A nanobody against bacterial peptide deformylase

Target, peptide deformylase: MKLKLVKGANQEILRTRCDEVLDFDSDLEKLVESMKKMMVKSRGVGIAAPQVDINARIFIFTKNVDREDVGNQIVEAINPVVLNVSTDTILGEEGCLSLPGVYGNVRRPLDCMVSYFNAKGEKITENLRGFDARVFLHELDHLNGVLFIDKLEDQIAM

Starting nanobody, numbered sequentially along the chain: QVQLQESGGGLVQPGGSLRLSCAASGRTISGRPASWFRQAPGKEREFVAVAFGGDGETFYADSVQGRFTVSRDDAKNTVYLQMNSLKPEDTAVYYCAIPAGGRVGYAYYYWGQGTQVTVSS

Here is the predicted structure of the unmutated complex.
Amino acid sequence: MKLKLVKGANQEILRTRCDEVLDFDSDLEKLVESMKKMMVKSRGVGIAAPQVDINARIFIFTKNVDREDVGNQIVEAINPVVLNVSTDTILGEEGCLSLPGVYGNVRRPLDCMVSYFNAKGEKITENLRGFDARVFLHELDHLNGVLFIDKLEDQIAM
Amino acid sequence: QVQLQESGGGLVQPGGSLRLSCAASGRTISGRPASWFRQAPGKEREFVAVAFGGDGETFYADSVQGRFTVSRDDAKNTVYLQMNSLKPEDTAVYYCAIPAGGRVGYAYYYWGQGTQVTVSS
């Protein structure tokens, strides 16, 4: 399966609320593997299905990117949901493979409790913290037609 | 300090084989994707292959699928690229890469110095 990155903030698919995945079959497994390949090929830490012109609630995210003591985990998240978020928030820099050369600071919850399925249909529920939470929430926004440029904040002097 | 050292490049005729090695130090490859990229003169660096750490899966660029095999030996902190049925189009400097961190959107990588592969009739 050949995938192509969608680029540009005004592309219709990037502004679409994506459909739930209903069938956990071999075509889904092939799509997930192709998305992982595209993410690595493009040197990304995450990629969402609308970024490859697919209307589906699927993204790939890389866990532990900022950790020296554990290995990175490349994980598919299918039909992801947020169960809870922390009241604490943190400002952090974000970019996007679909918006090359664009960067900005986005405020997000520090932690989140999430649930999602893998390609085999197994349910995962976990608490994500810090950078892992930020990646997950960024990719989830893609599935709702939201880009990080919609959430930009200026740096605030203290 | 993280270092990646590629070896095993050389001159080979079309249809020949080479095996590249990349020895990492200062950072374990265990649990991390380990990748090969290549760059031909005048072209951008392009993806060749990746061996994922966790689930043991591999992915290849379409141009090398079926001819190249990536593998890893986590105990030796080394990743390999077996290149068979080599073509003149495979001529490039081959680099290995492992993740170095990132920001949302983009990963940072450590890169080796590269090893030259030349396929010439």
């Amino acid at each position: 399966m050949k995938l192509k990155l969608v680029k540009g903030a005004n592309q219709e698919i990037l502004r679409t609320r994506c459909d739930e995945v209903l069938d956990f079959d071999s075509d889904l497994e092939k799509l997930v593997e192709s998305m992982k390949k595209m993410m690595v090929k493009s040197r990304g830490v995450g990629i969402a299905a609308p970024q490859v012109d697919i209307n589906a609630r699927i993204f790939i995210f890389t866990k532990n990117v900022d950790r020296e003591d554990v290995g990175n985990q490349i994980v598919e998240a299918i039909n992801p949901v947020v169960l809870n978020v922390s009241t604490d928030t943190i400002l952090g820099e974000e970019g996007c493979l679909s918006l090359p050369g664009v960067y900005g600071n986005v405020r997000r919850p520090l932690d989140c409790m999430v649930s999602y399925f893998n390609a085999k249909g197994e349910k995962i529920t976990e608490n994500l913290r810090g950078f892992d939470a930020r990646v997950f929430l960024h990719e989830l926004d893609h599935l709702n037609g939201v880009l990080f440029i919609d959430k930009l904040e200026d740096q605030i002097a203290m | 300090q993280v270092q990646l050292q590629e070896s095993g490049g050389g001159l080979v005729q079309p249809g020949g084989s080479l095996r590249l090695s990349c020895a990492a130090s200062g950072r374990t490859i265990s649990g991390r994707p380990a990748s090969w990229f290549r760059q031909a003169p005048g072209k951008e660096r392009e993806f060749v292959a990746v061996a994922f750490g966790g689930d043991g899966e591999t992915f290849y660029a379409d141009s090398v699928q079926g001819r190249f095999t990536v593998s890893r030996d986590d105990a030796k902190n080394t990743v390999y690229l077996q290149m068979n049925s080599l073509k003149p189009e495979d001529t490039a400097v081959y680099y290995c890469a492992i993740p170095a961190g990132g920001r949302v959107g983009y990963a940072y990588y450590y890169w080796g110095q590269g090893t030259q592969v030349t396929v010439s009739s």

All structures and binding outcomes here are predictions from modeled complexes, not measurements.

The first variant changes binder Arg32 to Gln and Phe59 to His, and the predicted verdict is a large loss. Arg32, in CDR1, hydrogen-bonded to the backbone of target Glu68 and Val70, while Phe59, in CDR2, lay against the target helix at Glu33, Lys36 and Lys37. The variant cannot be placed reliably on the target, so its contacts offer no explanation. The starting design remains the incumbent.

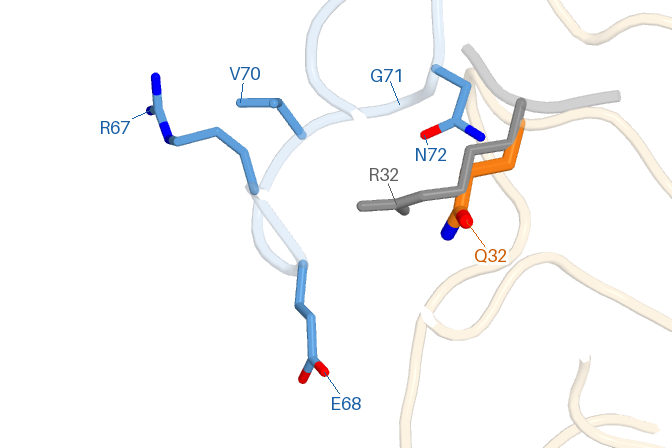
Arg32 to Gln near target Glu68 and Val70, with the old side chain gray, the new one orange and target residues blue. In every panel, a dashed line is a polar contact in that particular model; the text goes by what most predictions agree on, which may be fewer bonds.

For the binder carrying Val104 to Arg in CDR3, predicted association is on par with the incumbent. Valine nestled among target Glu94, Phe131, Arg134, Val135 and His138, with a backbone hydrogen bond to Gly95. Arginine instead lies against target Tyr103 and forms a salt bridge with Glu93. One set of contacts apparently pays for the other, and valine stays.

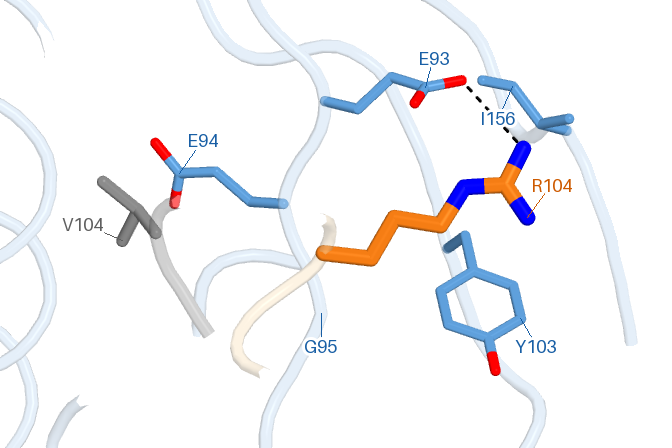
Val104 to Arg near target Glu93 and Tyr103, with the old binder laid onto the new pose.

The effect of Gly102 to Ala with Ala107 to Tyr, both in CDR3, is predicted to be stronger binding. Position 102 only grazes the target either way. Tyr107 keeps the backbone hydrogen bond to target Arg43, and adds packing on Gly44, Val45 and Val65 and a hydrogen bond to Asn72. The ring plausibly covers surface that alanine could not reach, though the two replacements are not tested separately. Both enter the incumbent.

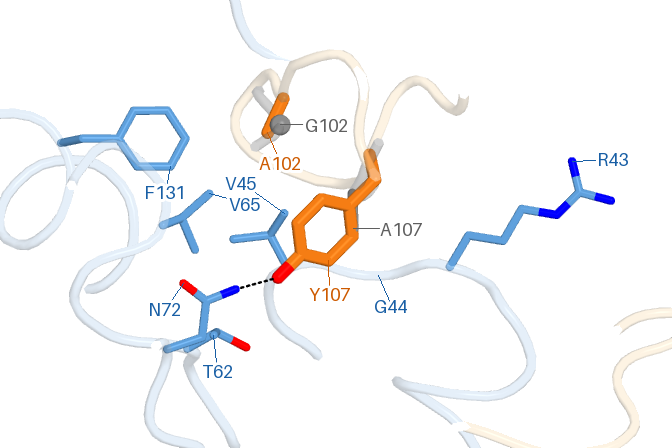
Ala107 to Tyr and Gly102 to Ala near target Arg43, Val45, Val65 and Phe131.

Given Arg103 to Met and Tyr107 to Ile, the binder is predicted to bind less well. Methionine still touches target Glu93 and Tyr103 but cannot make arginine's salt bridge with Glu93. Isoleucine keeps the backbone bond and the packing on target Gly44 and Val45, but loses Val65 and Asn72. Either the missing charge or the shorter reach could be responsible, and the pair is dropped.

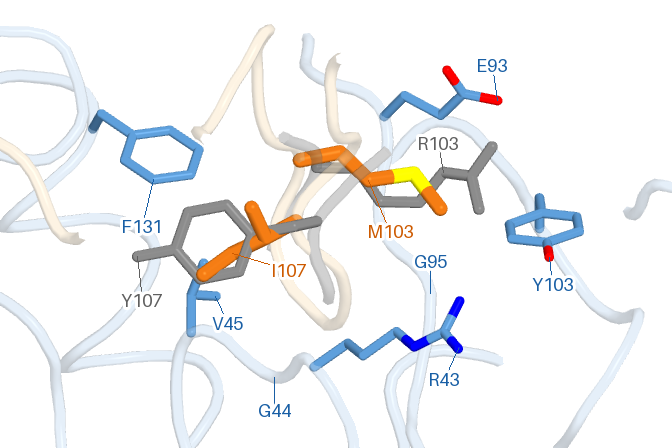
Arg103 to Met and Tyr107 to Ile near target Glu93, Tyr103 and Val45.

Next comes Pro33 to Leu in CDR1, and the computed verdict is a gain. Both residues merely brush target Asn72, but the neighbors shift: binder Arg27 and Arg32 gain salt bridges with target Asp66, and Thr28 settles against Glu68. Removing proline's backbone constraint may let CDR1 fit this acidic loop better. Leu33 is carried forward.

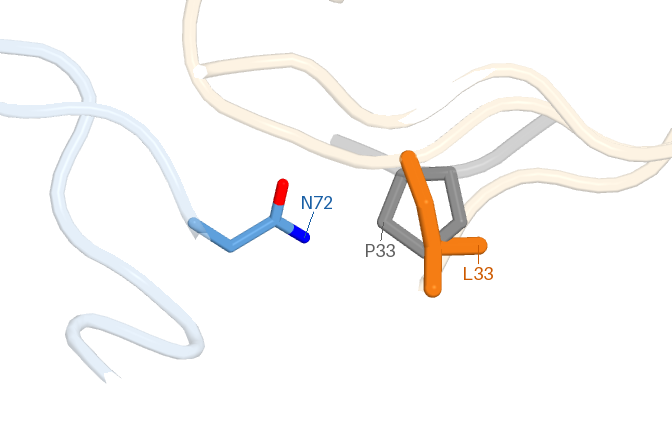
Pro33 to Leu beside target Asn72.

With Arg27 to Lys and Arg32 to Tyr, predicted association is disfavored relative to the incumbent. Lys27 keeps the charge but makes no lasting contact, whereas arginine paired with target Asp66. Tyr32 rests on target Asp66 and Glu68 without the former salt bridges to them. Arginine's broad, charged head probably suits these carboxylates better, and both arginines stay.

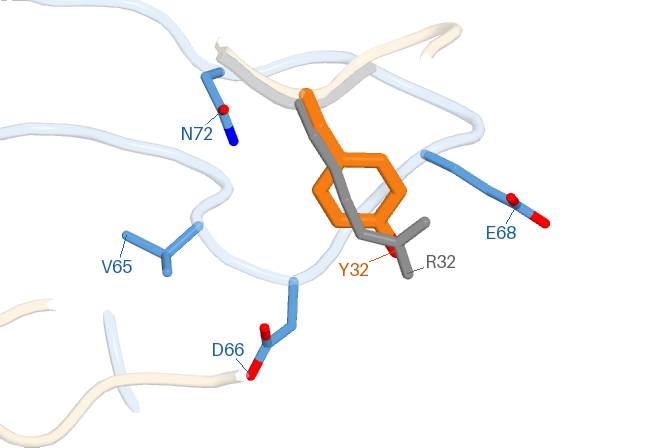
Arg32 to Tyr near target Asp66 and Glu68.

Gly31 to Asn together with Leu33 to Thr is expected to leave binding neither stronger nor weaker. Asn31 keeps glycine's backbone bond to target Asn72 and adds hydrogen bonds to the backbone of Glu68 and Gly71, while Thr33 hydrogen-bonds to Asn72. Both salt bridges to target Asp66 disappear, however, as binder Arg27 switches to Glu68. Gains and losses seem to cancel, and the incumbent stands.

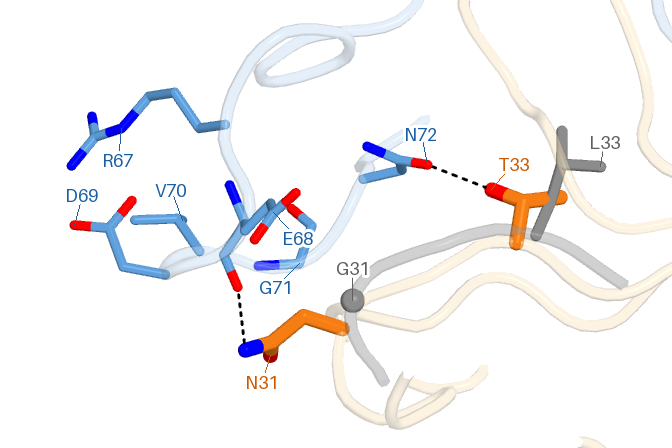
Gly31 to Asn and Leu33 to Thr near target Glu68, Gly71 and Asn72.

If the binder is given Gly53 to Ser in CDR2 and Tyr109 to Met in CDR3, it is expected to bind no differently. Ser53 lacks glycine's backbone bond to target Asn72, and Met109 only skims Arg43, on which tyrosine packed. Binder Gly31 also loses its bond to Asn72. The contacts do not explain why this costs so little. Neither replacement is kept.

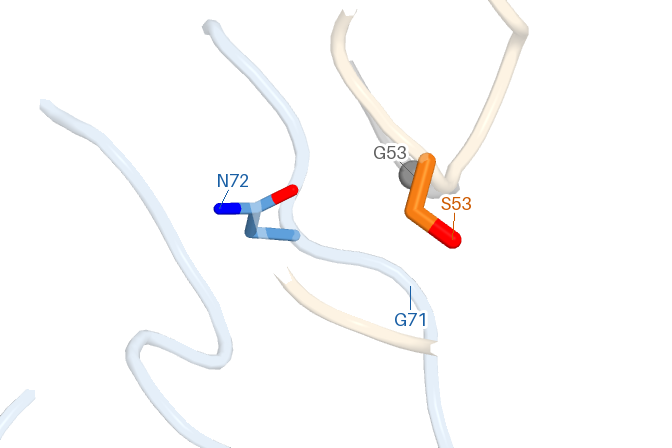
Gly53 to Ser near target Gly71 and Asn72.

For Arg103 to Lys with Gly105 to Tyr, the predicted verdict is a loss. Lysine preserves the salt bridge to target Glu93 but gives up the packing on Tyr103. Tyr105 lies against target Gly95, Cys96 and Leu97, and glycine's backbone bond to Val45 is gone. The ring may push CDR3 out of position, although the lysine could also contribute. The incumbent is unchanged.

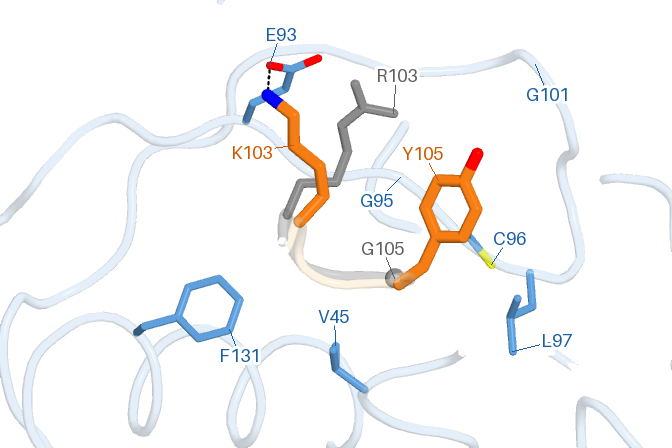
Gly105 to Tyr and Arg103 to Lys near target Val45, Glu93 and Cys96.

With Gly105 to Leu alone, modeled association is less favorable than the incumbent's. The backbone bond to target Val45 survives, and leucine adds packing on Val45, Phe131, Val135 and His138, so lost contacts are not the explanation. The loop may need glycine's conformational freedom, or a large side chain may crowd the site. Glycine stays.

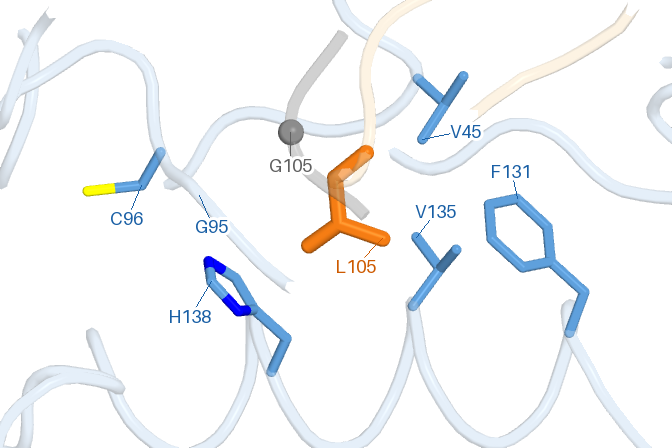
Gly105 to Leu among target Val45, Phe131, Val135 and His138.

The expected effect of Ser30 to Lys in CDR1 with Tyr106 to Ile in CDR3 is no real change in binding. Lysine, like serine, hardly reaches target Glu68, so its charge finds no partner. Position 106 trades packing on target Leu97 for packing on Arg43, apparently an even exchange. The incumbent is retained.

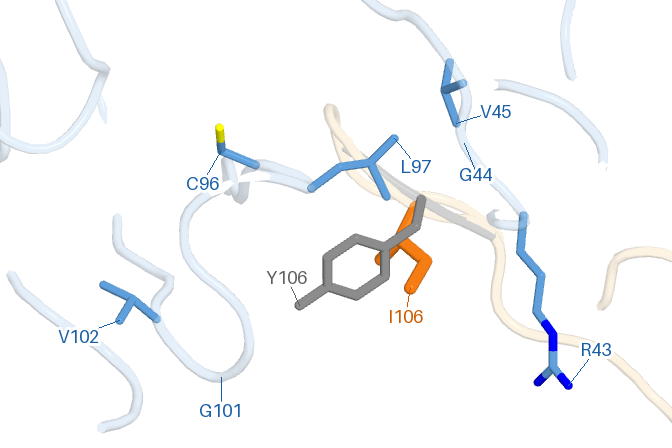
Tyr106 to Ile near target Arg43 and Leu97.

Given Arg27 to Gln and Asp55 to Ser, the binder is predicted to bind more weakly. Gln27 makes no persistent contact, and the salt bridges from binder positions 27 and 32 to target Asp66 both vanish. In CDR2, Ser55 gains a backbone bond to target Asn72, which aspartate only grazed, but Gly53 loses its own. As with Lys27, weaker anchoring on the acidic loop is a plausible cause. The pair is discarded.

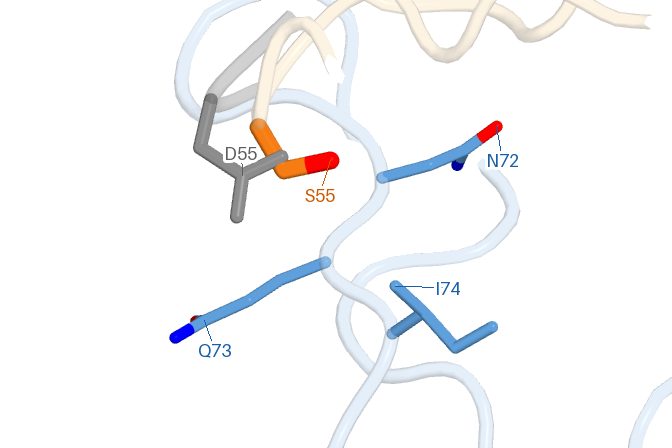
Asp55 to Ser near target Asn72, Gln73 and Ile74.

Phe59 to Leu with Tyr107 to Arg draws a computed verdict of a large loss. Phenylalanine spanned target Lys36, Val40 and Ile74, while leucine reaches only Lys36. Arg107 keeps the backbone bond and hydrogen-bonds to target Asn72, but leaves Gly44 and brings a positive charge to a largely nonpolar patch beside Arg43. The CDR1 salt bridges to target Asp66 also go. Both sites may prefer a ring, and neither replacement is kept.

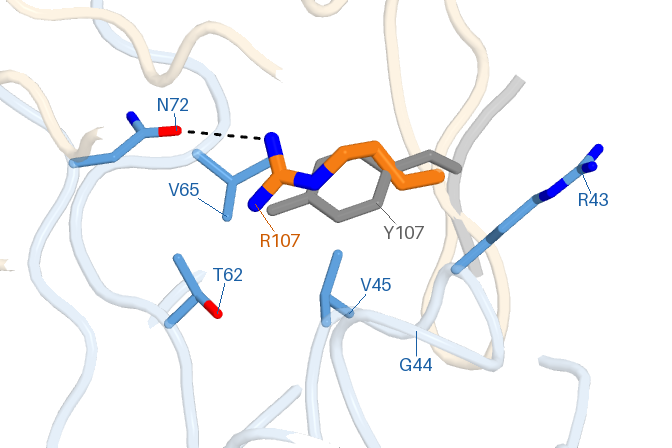
Tyr107 to Arg near target Arg43, Val45, Val65 and Asn72.

For the binder carrying Gly105 to Lys and Tyr106 to Met, predicted association is strongly disfavored. Methionine packs on target Leu97 as tyrosine did. Lys105 keeps the backbone bond to target Val45 and presses against Val45 and His138, while binder Val104 loses its hold on Gly95 and Phe131. This again suggests that bulk at 105 is unwelcome, though methionine may share the cost. The incumbent stands.

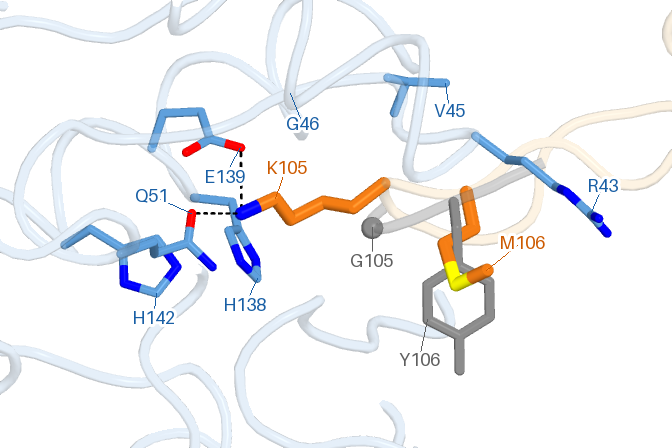
Gly105 to Lys and Tyr106 to Met near target Val45 and His138.

The effect of Pro99 to Leu with Val104 to Ser, both in CDR3, is predicted to be much stronger binding. Proline had no stable contact, whereas Leu99 packs on target Val65. Ser104 leaves valine's site around target Phe131 to hydrogen-bond with Glu93 and lie against Tyr103. In CDR1, Arg27 moves from target Asp66 to Glu68, and Arg32 exchanges Asp66 for the backbone of Val65 and Arg67. Arg104 reached the same Glu93 and Tyr103 without a gain, so the new hydrophobic contact or a freer backbone at 99 may matter, but neither replacement is isolated. This becomes the incumbent.

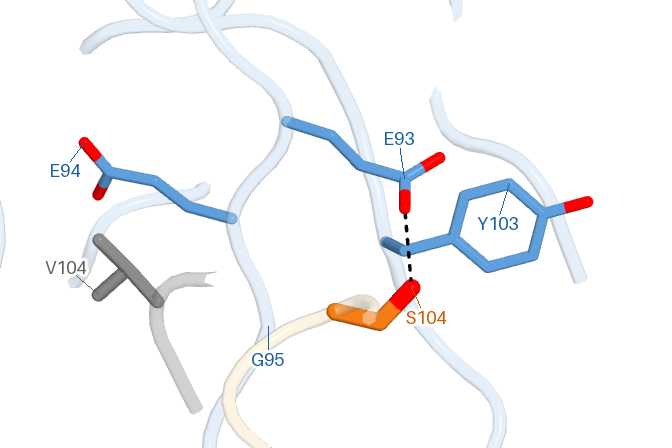
Val104 to Ser near target Glu93 and Tyr103, with the old binder laid onto the new pose.

If the binder is given Phe59 to Tyr, it is expected to bind about as well. Both rings pack on target Glu33, Lys36 and Ile74, and the hydroxyl appears to add nothing. Phenylalanine stays.

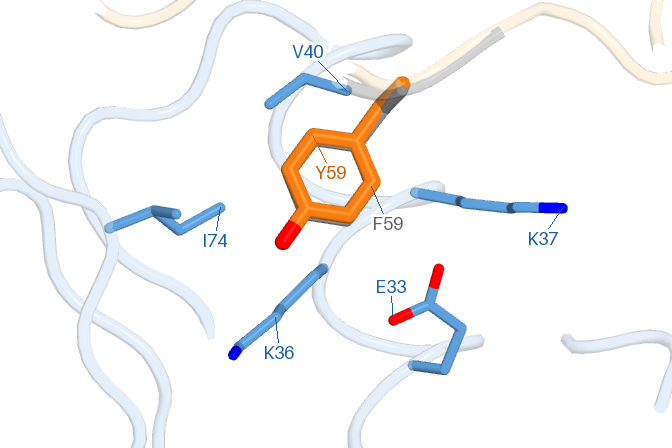
Phe59 to Tyr near target Glu33, Lys36 and Ile74.

For Phe52 to His in CDR2 with Tyr109 to Pro, the predicted verdict is a large loss. Histidine keeps target Gln73 and Ile74 and hydrogen-bonds to the Ile74 backbone, but loses phenylalanine's packing on Val40 and Asn72. Pro109 still touches target Arg43, although framework Phe37 no longer does. A smaller, polar ring may cover Val40 poorly, and since Met109 was tolerated, any cost at 109 may come from proline's rigid backbone. The pair is dropped.

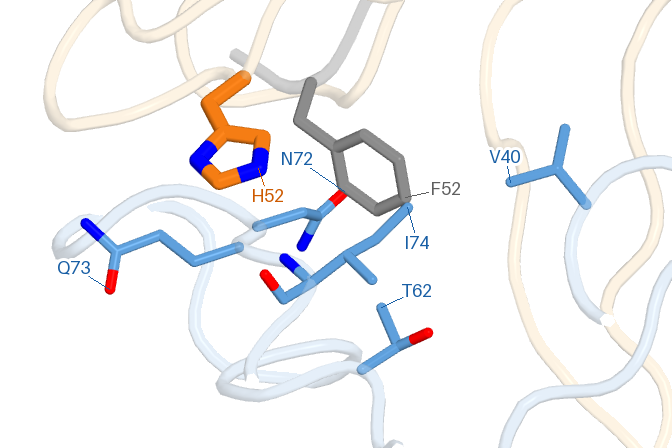
Phe52 to His near target Val40, Gln73 and Ile74.

The best design overall carries Pro33 to Leu, Pro99 to Leu, Gly102 to Ala, Val104 to Ser and Ala107 to Tyr. It has a confidently modeled interface and is predicted to bind far better than the start.

Final nanobody: QVQLQESGGGLVQPGGSLRLSCAASGRTISGRLASWFRQAPGKEREFVAVAFGGDGETFYADSVQGRFTVSRDDAKNTVYLQMNSLKPEDTAVYYCAILAGARSGYYYYYWGQGTQVTVSS

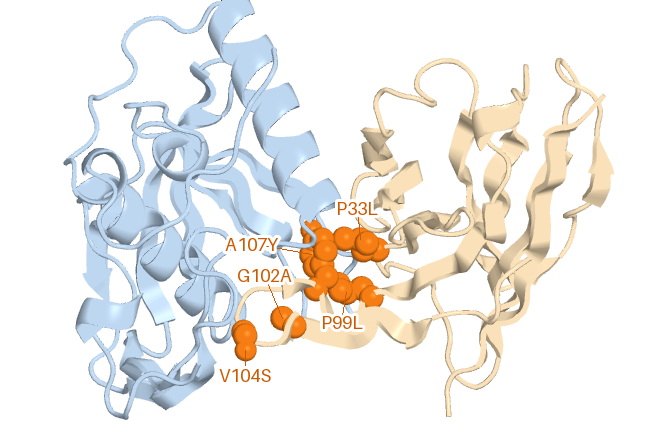
The final complex, with the target pale blue, the binder pale orange and side chains that differ from the start as orange spheres.

The predictions favor a binder that covers the target's Val40 and Ile74 region with nonpolar rings: phenylalanine at 52, and phenylalanine or tyrosine at 59. In CDR3 they favor Tyr107, lying over target Arg43, Gly44 and Val45 and finally hydrogen-bonding to Thr62, together with Leu99 on target Val65 and the small, polar Ser104 at target Glu93. Binder position 105 does best as glycine, bonded through its backbone to target Val45. In CDR1, the preference is for arginines at 27 and 32, facing the target's acidic loop around Asp66 and Glu68, and for leucine over proline at 33. Binder positions 30 and 106 appear more forgiving.

The clearest thing to avoid is a bulky side chain at binder position 105. On evidence from paired replacements only, the predictions also discourage giving up Arg27, Arg32 or Arg103, putting histidine at 52 or 59, using leucine at 59, removing the ring at 107, or placing proline at 109.